Scientist: Our target is the HTH marR-type domain-containing protein from Acidihalobacter aeolianus, possibly just one domain of it. Target sequence: MRLTPRQIRALSMLGKNPVSRATLDEHAGCSNSPALIAGLRRMGLALPCTMVPCRDRDGRKTHYGLYRATGDDRRKIAELLGDSE
The binder is a 92-residue minibinder. Starting sequence: SADELIDFLIDIVLFIIVKLAQLDDKSEVPEKAIQKFVKFLDGKSLEELKKVVIEVAKYVTRLGEESDKPEIKELAKEAKEILDEKIKKYLN
Where does it sit?

Colleague: On a patch built from target strand residues T50, V52, P53, C54, R55, Y64, L66 and R68, flanked by the loop N17 to S20 and by helix residues such as K16, T23, R74 and R75. So there is a greasy middle with several positive charges around it. The binder covers it with its first two helices. Structures and outcomes alike are computed, not measured: what each mutation does is inferred from how favourably a structure prediction model rates the interface.

Scientist: Trial 1 pairs I34L with Q35K, both in the binder's helix 2. I34 packs against target P18, and the Q35 side chain hydrogen-bonds to P18's backbone. Worth it?

Colleague: Probably not; binding is predicted to fall, so the start remains the current lead. The model settles on no reliable pose, so there are no new contacts to read. Lysine's charge may be a poor stand-in for glutamine's neutral amide, but the pair can't be separated here.

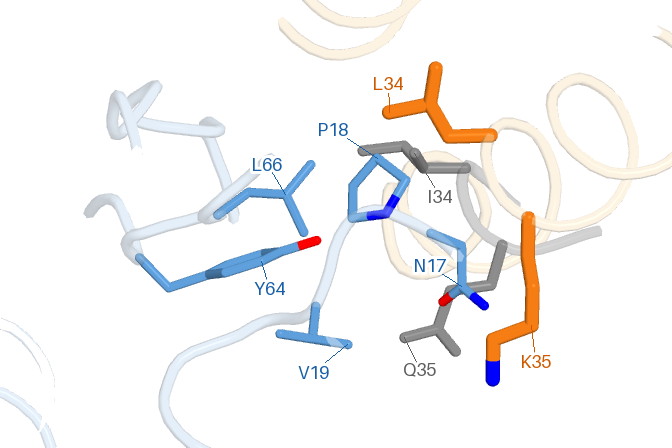
Q35K and I34L near target residues N17, P18, V19, Y64 and L66, with old side chains gray, new ones orange and the target blue. Only one of the repeated predictions is pictured each time, with dashes for its possible hydrogen bonds; only those that persist from model to model count as bonds in the text.

Scientist: Trial 2 is D7W with V38S. D7, in helix 1, forms a salt bridge with target R74; V38, in helix 2, packs on N17. Do they favour or disfavour binding?

Colleague: Together they are predicted to disfavour it, and the lead is unchanged. Again no pose can be trusted. D7W removes a negative charge that faced an arginine, which could well be costly, though V38S also gives up a hydrophobic side chain and may share the blame.

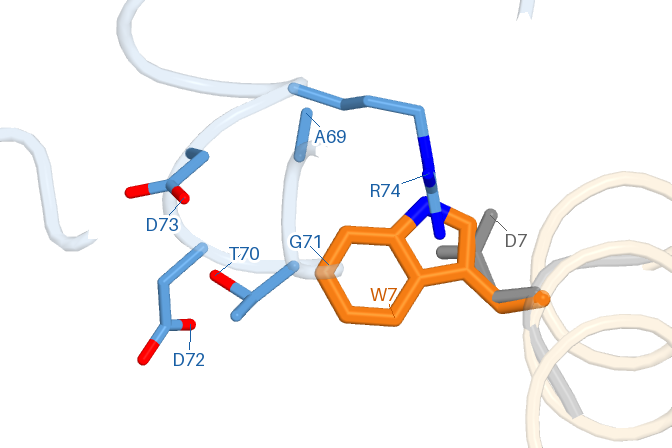
D7W, laid onto the earlier design's pose, near target residues T70, G71 and R74.

Scientist: Trial 3 is E28G alone. E28, in helix 2, only grazes P53, C54 and R55. Does the variant retain less affinity than the current lead?

Colleague: No, it is predicted to retain about the same, so E28 stays. G28 still brushes P53 and C54. The original contact was marginal, so there was probably little to lose.

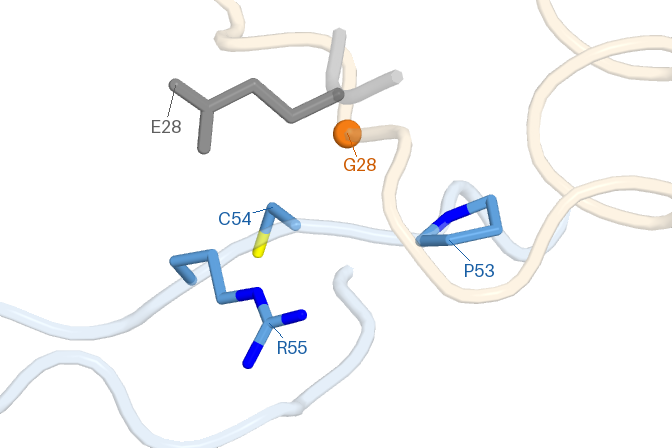
E28G beside target residues P53, C54 and R55.

Scientist: Trial 4 takes two helix 2 residues at once, V29G and E31Q. V29 packs on V52, and its backbone hydrogen-bonds with P53 and Y64. E31's side chain bonds to S20 and T23, its backbone bonds to Y64, and it packs on S20 and Y64. How would you characterise the impact on the bound state?

Colleague: Essentially unaltered, by prediction; neither mutation is kept. G29 loses steady contact with the target. Q31 keeps the hydrogen bonds to S20, T23 and Y64, and now packs on L66 as well as S20, while binder L14 picks up T50. An uncharged amide can still hydrogen-bond, which may be why Q31 holds its place.

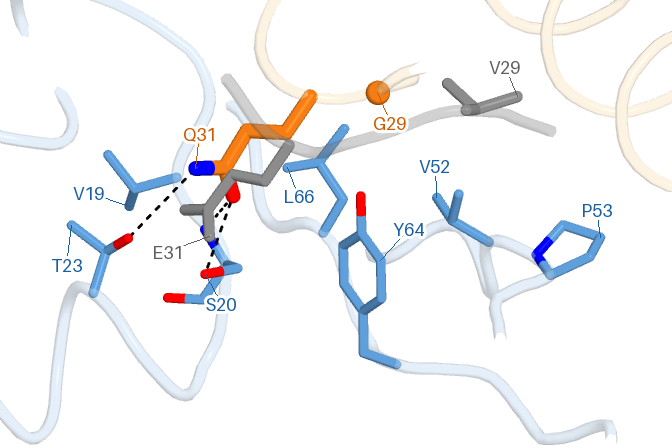
E31Q and V29G among target residues S20, T23, V52, P53, Y64 and L66.

Scientist: Trial 5 joins I6R in helix 1 to S27G at the start of helix 2. Neither old residue has a steady contact with the target. How does the variant fare against the current lead?

Colleague: It is predicted to fare better, so both mutations carry forward in a new lead. R6's side chain hydrogen-bonds to the backbone of target K16, despite sitting near the like-charged R74. G27 grazes P53, R55 and K61, and the backbones of A21 and D24 now bond to K61. Arginine offers a polar reach that isoleucine lacks, which may help, but S27G came along and neither can claim the gain alone.

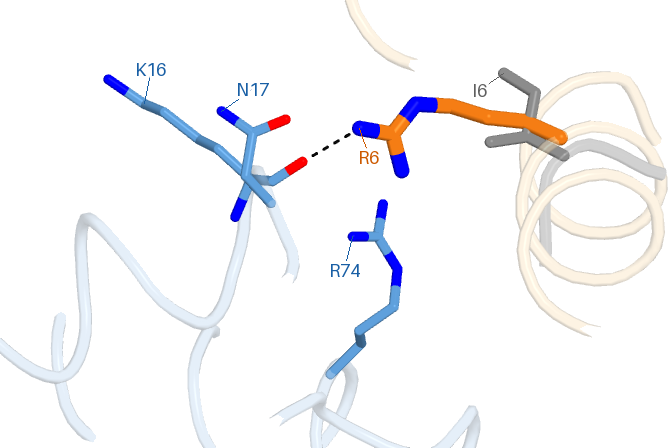
I6R near target residues K16, N17 and R74.

Scientist: On that new lead, trial 6 tests D11W with E31K. D11, in helix 1, has a salt bridge to R68, and E31 still holds S20, T23 and Y64. Help or hurt?

Colleague: Hurt, and by a large predicted margin. The lead stands. No dependable pose emerges. Both mutations remove a negative charge from a site rich in positive ones, and E31K adds another positive, so charge is a plausible cause; how the damage divides is unknown.

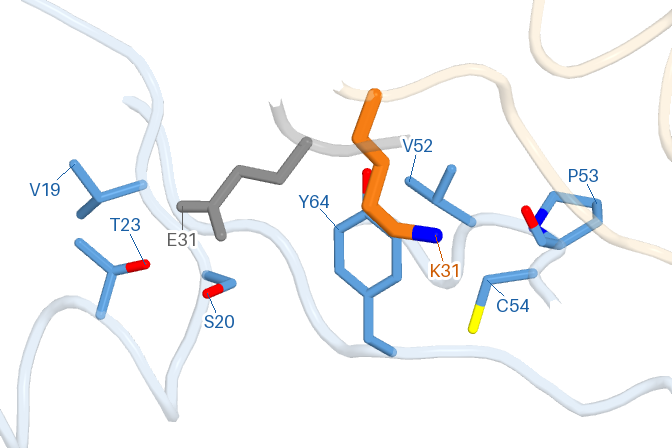
E31K, laid onto the earlier design's pose, near target residues V19, S20, T23 and Y64.

Scientist: Trial 7 is R6K plus A21E, both in helix 1. R6 bonds to K16's backbone; A21 packs on P53, with its backbone bonded to K61. Worth it?

Colleague: Probably not; a drop in binding is predicted, and R6 and A21 stay. K6 remains near R74 but loses the bond to K16. E21 merely skims P53, and the backbone bonds from positions 21 and 24 to K61 disappear. A bulky charged side chain may suit the spot against P53 less well than a small alanine, though R6K could also contribute.

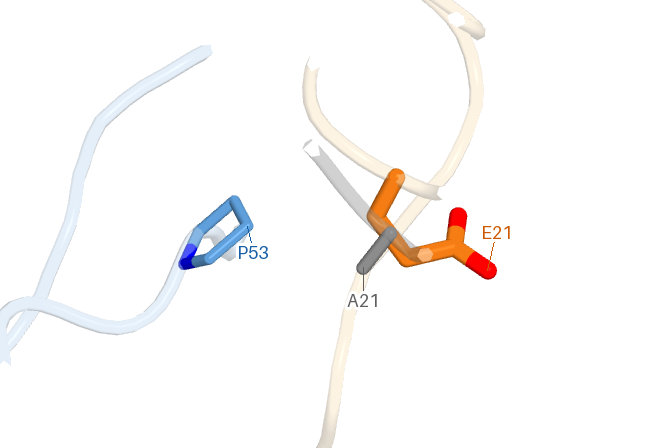
A21E beside target residue P53.

Scientist: Trial 8 repeats R6K, this time with E31Y. The old contacts are the ones we've covered: R6 to K16, E31 to S20, T23 and Y64. Do these favour or disfavour binding?

Colleague: The prediction is that they disfavour it, so the lead holds. K6 has no steady target contact. Y31 packs on V19, S20, Y64 and L66 and keeps bonds to S20's backbone and, through its own backbone, to Y64, but the one to T23 is gone. The extra aromatic packing apparently doesn't make up for the lost polar contacts. R6K has now been in two losing pairs, yet never on its own.

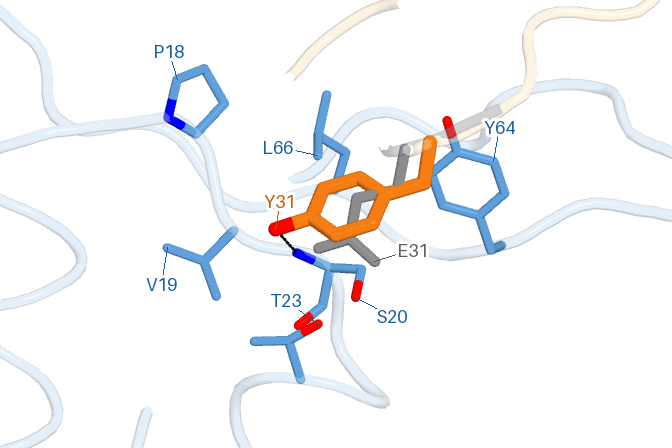
E31Y among target residues V19, S20, T23, Y64 and L66.

Scientist: Trial 9 is D3V, near the start of helix 1, where D3 just grazes R74. Does it retain less affinity than the current lead?

Colleague: No, about the same is predicted, and D3 stays. V3 makes no steady contact, and the whole pose shifts. With so slight a contact at the outset, the swap probably had little to cost.

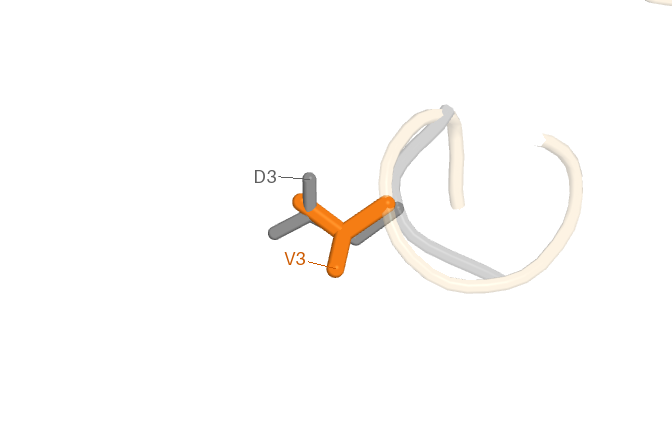
D3V, with the old binder laid onto the new pose; no target residue is close enough to be drawn.

Scientist: Trial 10 is E28N with E31L. In the current lead E28 packs on C54 and R55, and E31 has its usual set. What is the impact on the bound state?

Colleague: Predicted to be roughly unaltered, so neither is adopted. N28 keeps its packing and adds a side-chain bond to R55's backbone. L31 keeps Y64 but can't make the side-chain bonds to S20 and T23. Elsewhere D3 gains a salt bridge to R75, D7 packs on T70, and A21's bond to K61 is lost. The new polar contacts may offset what leucine gives up.

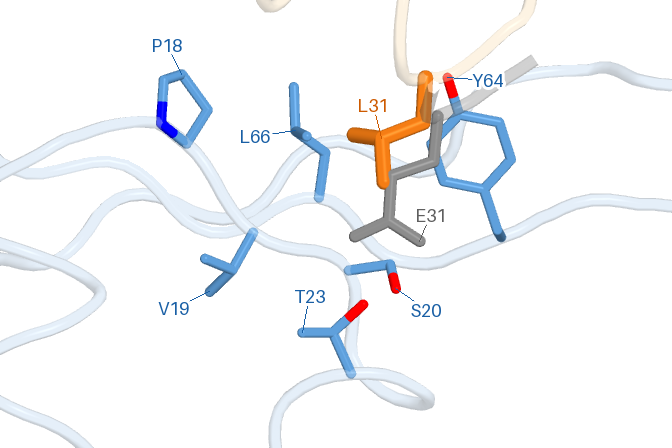
E31L near target residues V19, S20, T23, Y64 and L66.

Scientist: Trial 11 is Q22G, near the end of helix 1. Q22 packs on P53. How does it fare?

Colleague: About equally, by prediction; Q22 stays. G22's backbone bonds to K61, while A21's bond to K61 is lost. One backbone contact replacing another may balance the missing side chain.

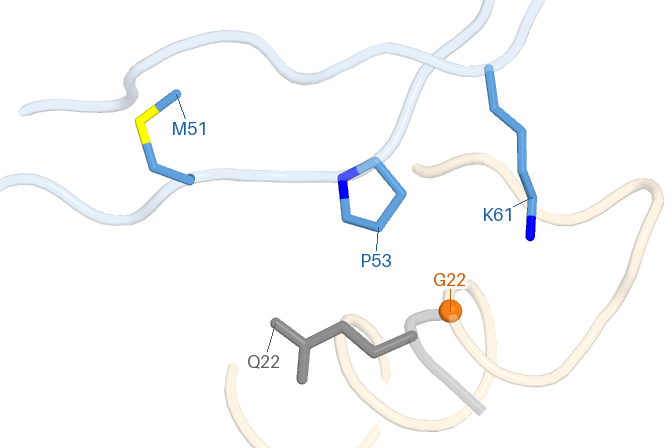
Q22G near target residues M51, P53 and K61.

Scientist: Trial 12 is K26L, in the loop between the helices, where K26 barely reaches R55. Would it help or hurt?

Colleague: Neither, really, as far as the model can tell, so K26 remains. L26 has no steady contact. D24 swaps its backbone bond to K61 for a salt bridge, E31 reaches V19, and backbone bonds from A21 to K61 and D25 to R55 go. A lysine beside an arginine was probably contributing little.

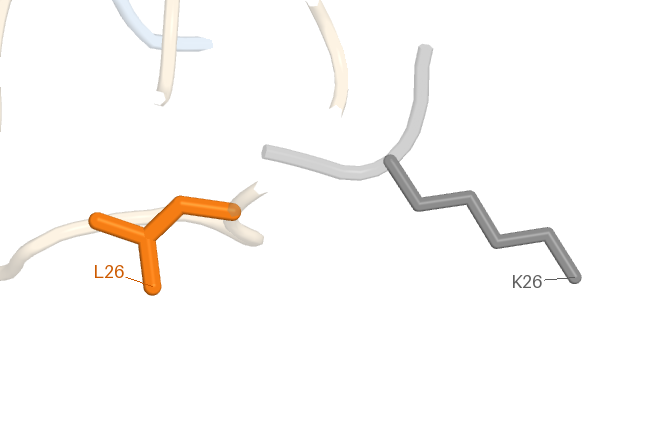
K26L, with the old binder laid onto the new pose; no target residue is close enough to be drawn.

Scientist: Trial 13 combines D7L and Q22I, at the D7 salt bridge to R74 and the Q22 packing on P53. Worth it?

Colleague: Probably not; a steep fall in binding is predicted, and the lead is kept. There is no trustworthy pose to inspect. Leucine can't pair with R74's charge, so D7L is a reasonable suspect, especially as Q22G was tolerated. Isoleucine is not glycine, though, so Q22I isn't cleared.

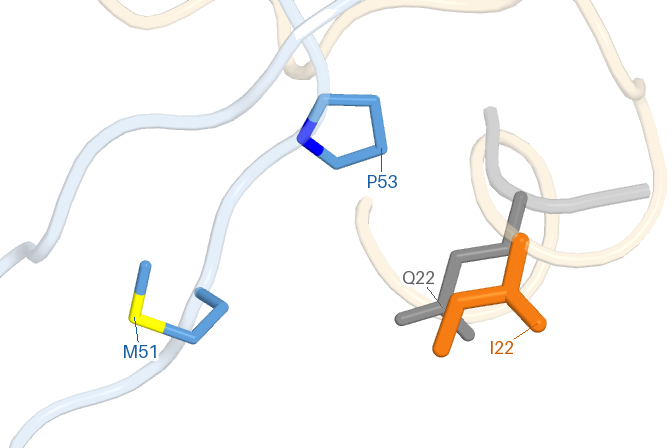
Q22I, laid onto the earlier design's pose, near target residues M51 and P53.

Scientist: Trial 14 is P30V, in helix 2, where P30 only touches the edge of Y64. Does it favour or disfavour binding?

Colleague: It is predicted to favour it, strongly, and P30V joins I6R and S27G in the current lead. V30 packs on V52. D3 now packs on G71 and bridges to R75, and R6 packs on R74. V18 lets go of V52, and A21 loses both P53 and K61. A hydrophobic side chain meeting another at V52 is a likely part of the reason, and as a single mutation it owns the result.

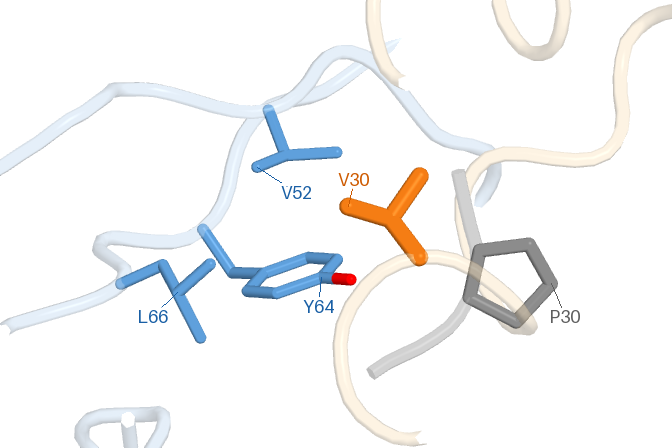
P30V near target residues V52, Y64 and L66.

Scientist: Trial 15 returns to I34L, now by itself on this lead. I34 packs on P18. Does it retain less affinity?

Colleague: No, the prediction is much the same, and I34 stays. L34 also packs on P18, joined by Q35, while L14 loses L66. The two side chains are alike in size and greasiness, which fits.

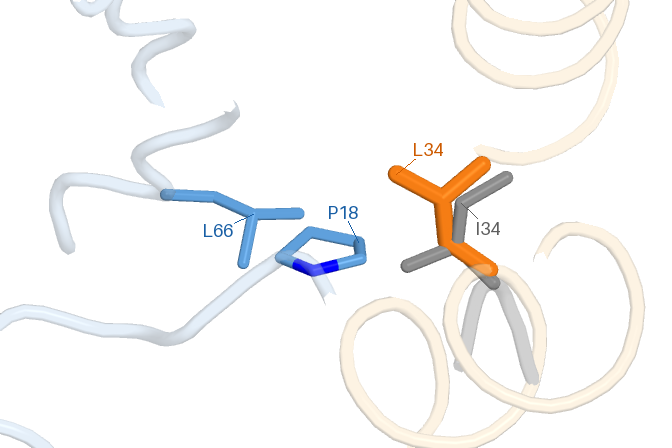
I34L near target residues P18 and L66.

Scientist: Trial 16 is E81K, in helix 4, where E81 has no steady target contact. What happens to the bound state?

Colleague: It is predicted to be unaltered, so E81 is kept. K81 makes no steady contact either; the position seems too remote from the interface to matter.

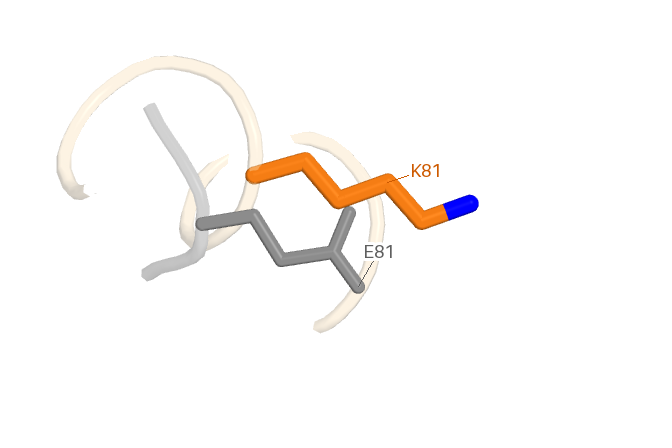
E81K in helix 4; no target residue is close enough to be drawn.

Scientist: Which design finishes best, then?

Colleague: The start plus I6R, S27G and P30V, with a large predicted improvement over the start. Final sequence: SADELRDFLIDIVLFIIVKLAQLDDKGEVVEKAIQKFVKFLDGKSLEELKKVVIEVAKYVTRLGEESDKPEIKELAKEAKEILDEKIKKYLN

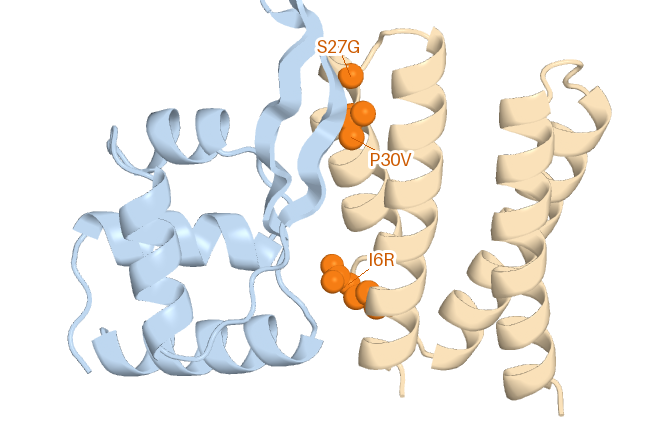
The whole final complex, target pale blue and binder pale orange, with the side chains that differ from the start as orange spheres.

Scientist: What does this target want from a binder?

Colleague: The predictions favor acids facing its arginines: D3 to R75, D11 to R68, D25 to R55, with D7 beside T70 and G71. Both pairs that removed D7's acid lost, as did the one that removed D11's, though always with a partner mutation. D3 looked dispensable before P30V, when its contact was slight.

The middle wants hydrophobic side chains: V30 on V52, the clearest single lesson, L14 on T50 and L66, and I34 or leucine on P18. At 35, keep the glutamine that bonds to N17 and P18; I34L is tolerated alone in the later lead, which casts more suspicion on Q35K without proving it.

At 31, glutamate bonds to S20 and T23. Glutamine and leucine held level in pairs, while tyrosine and lysine were in losing ones, so lysine is best avoided. At 6, arginine looks preferable to lysine, with the same caveat about partners. Positions 28 and 26 seem forgiving, and so does 22 for glycine at least. Above all, avoid giving up acids next to the target's positive charges.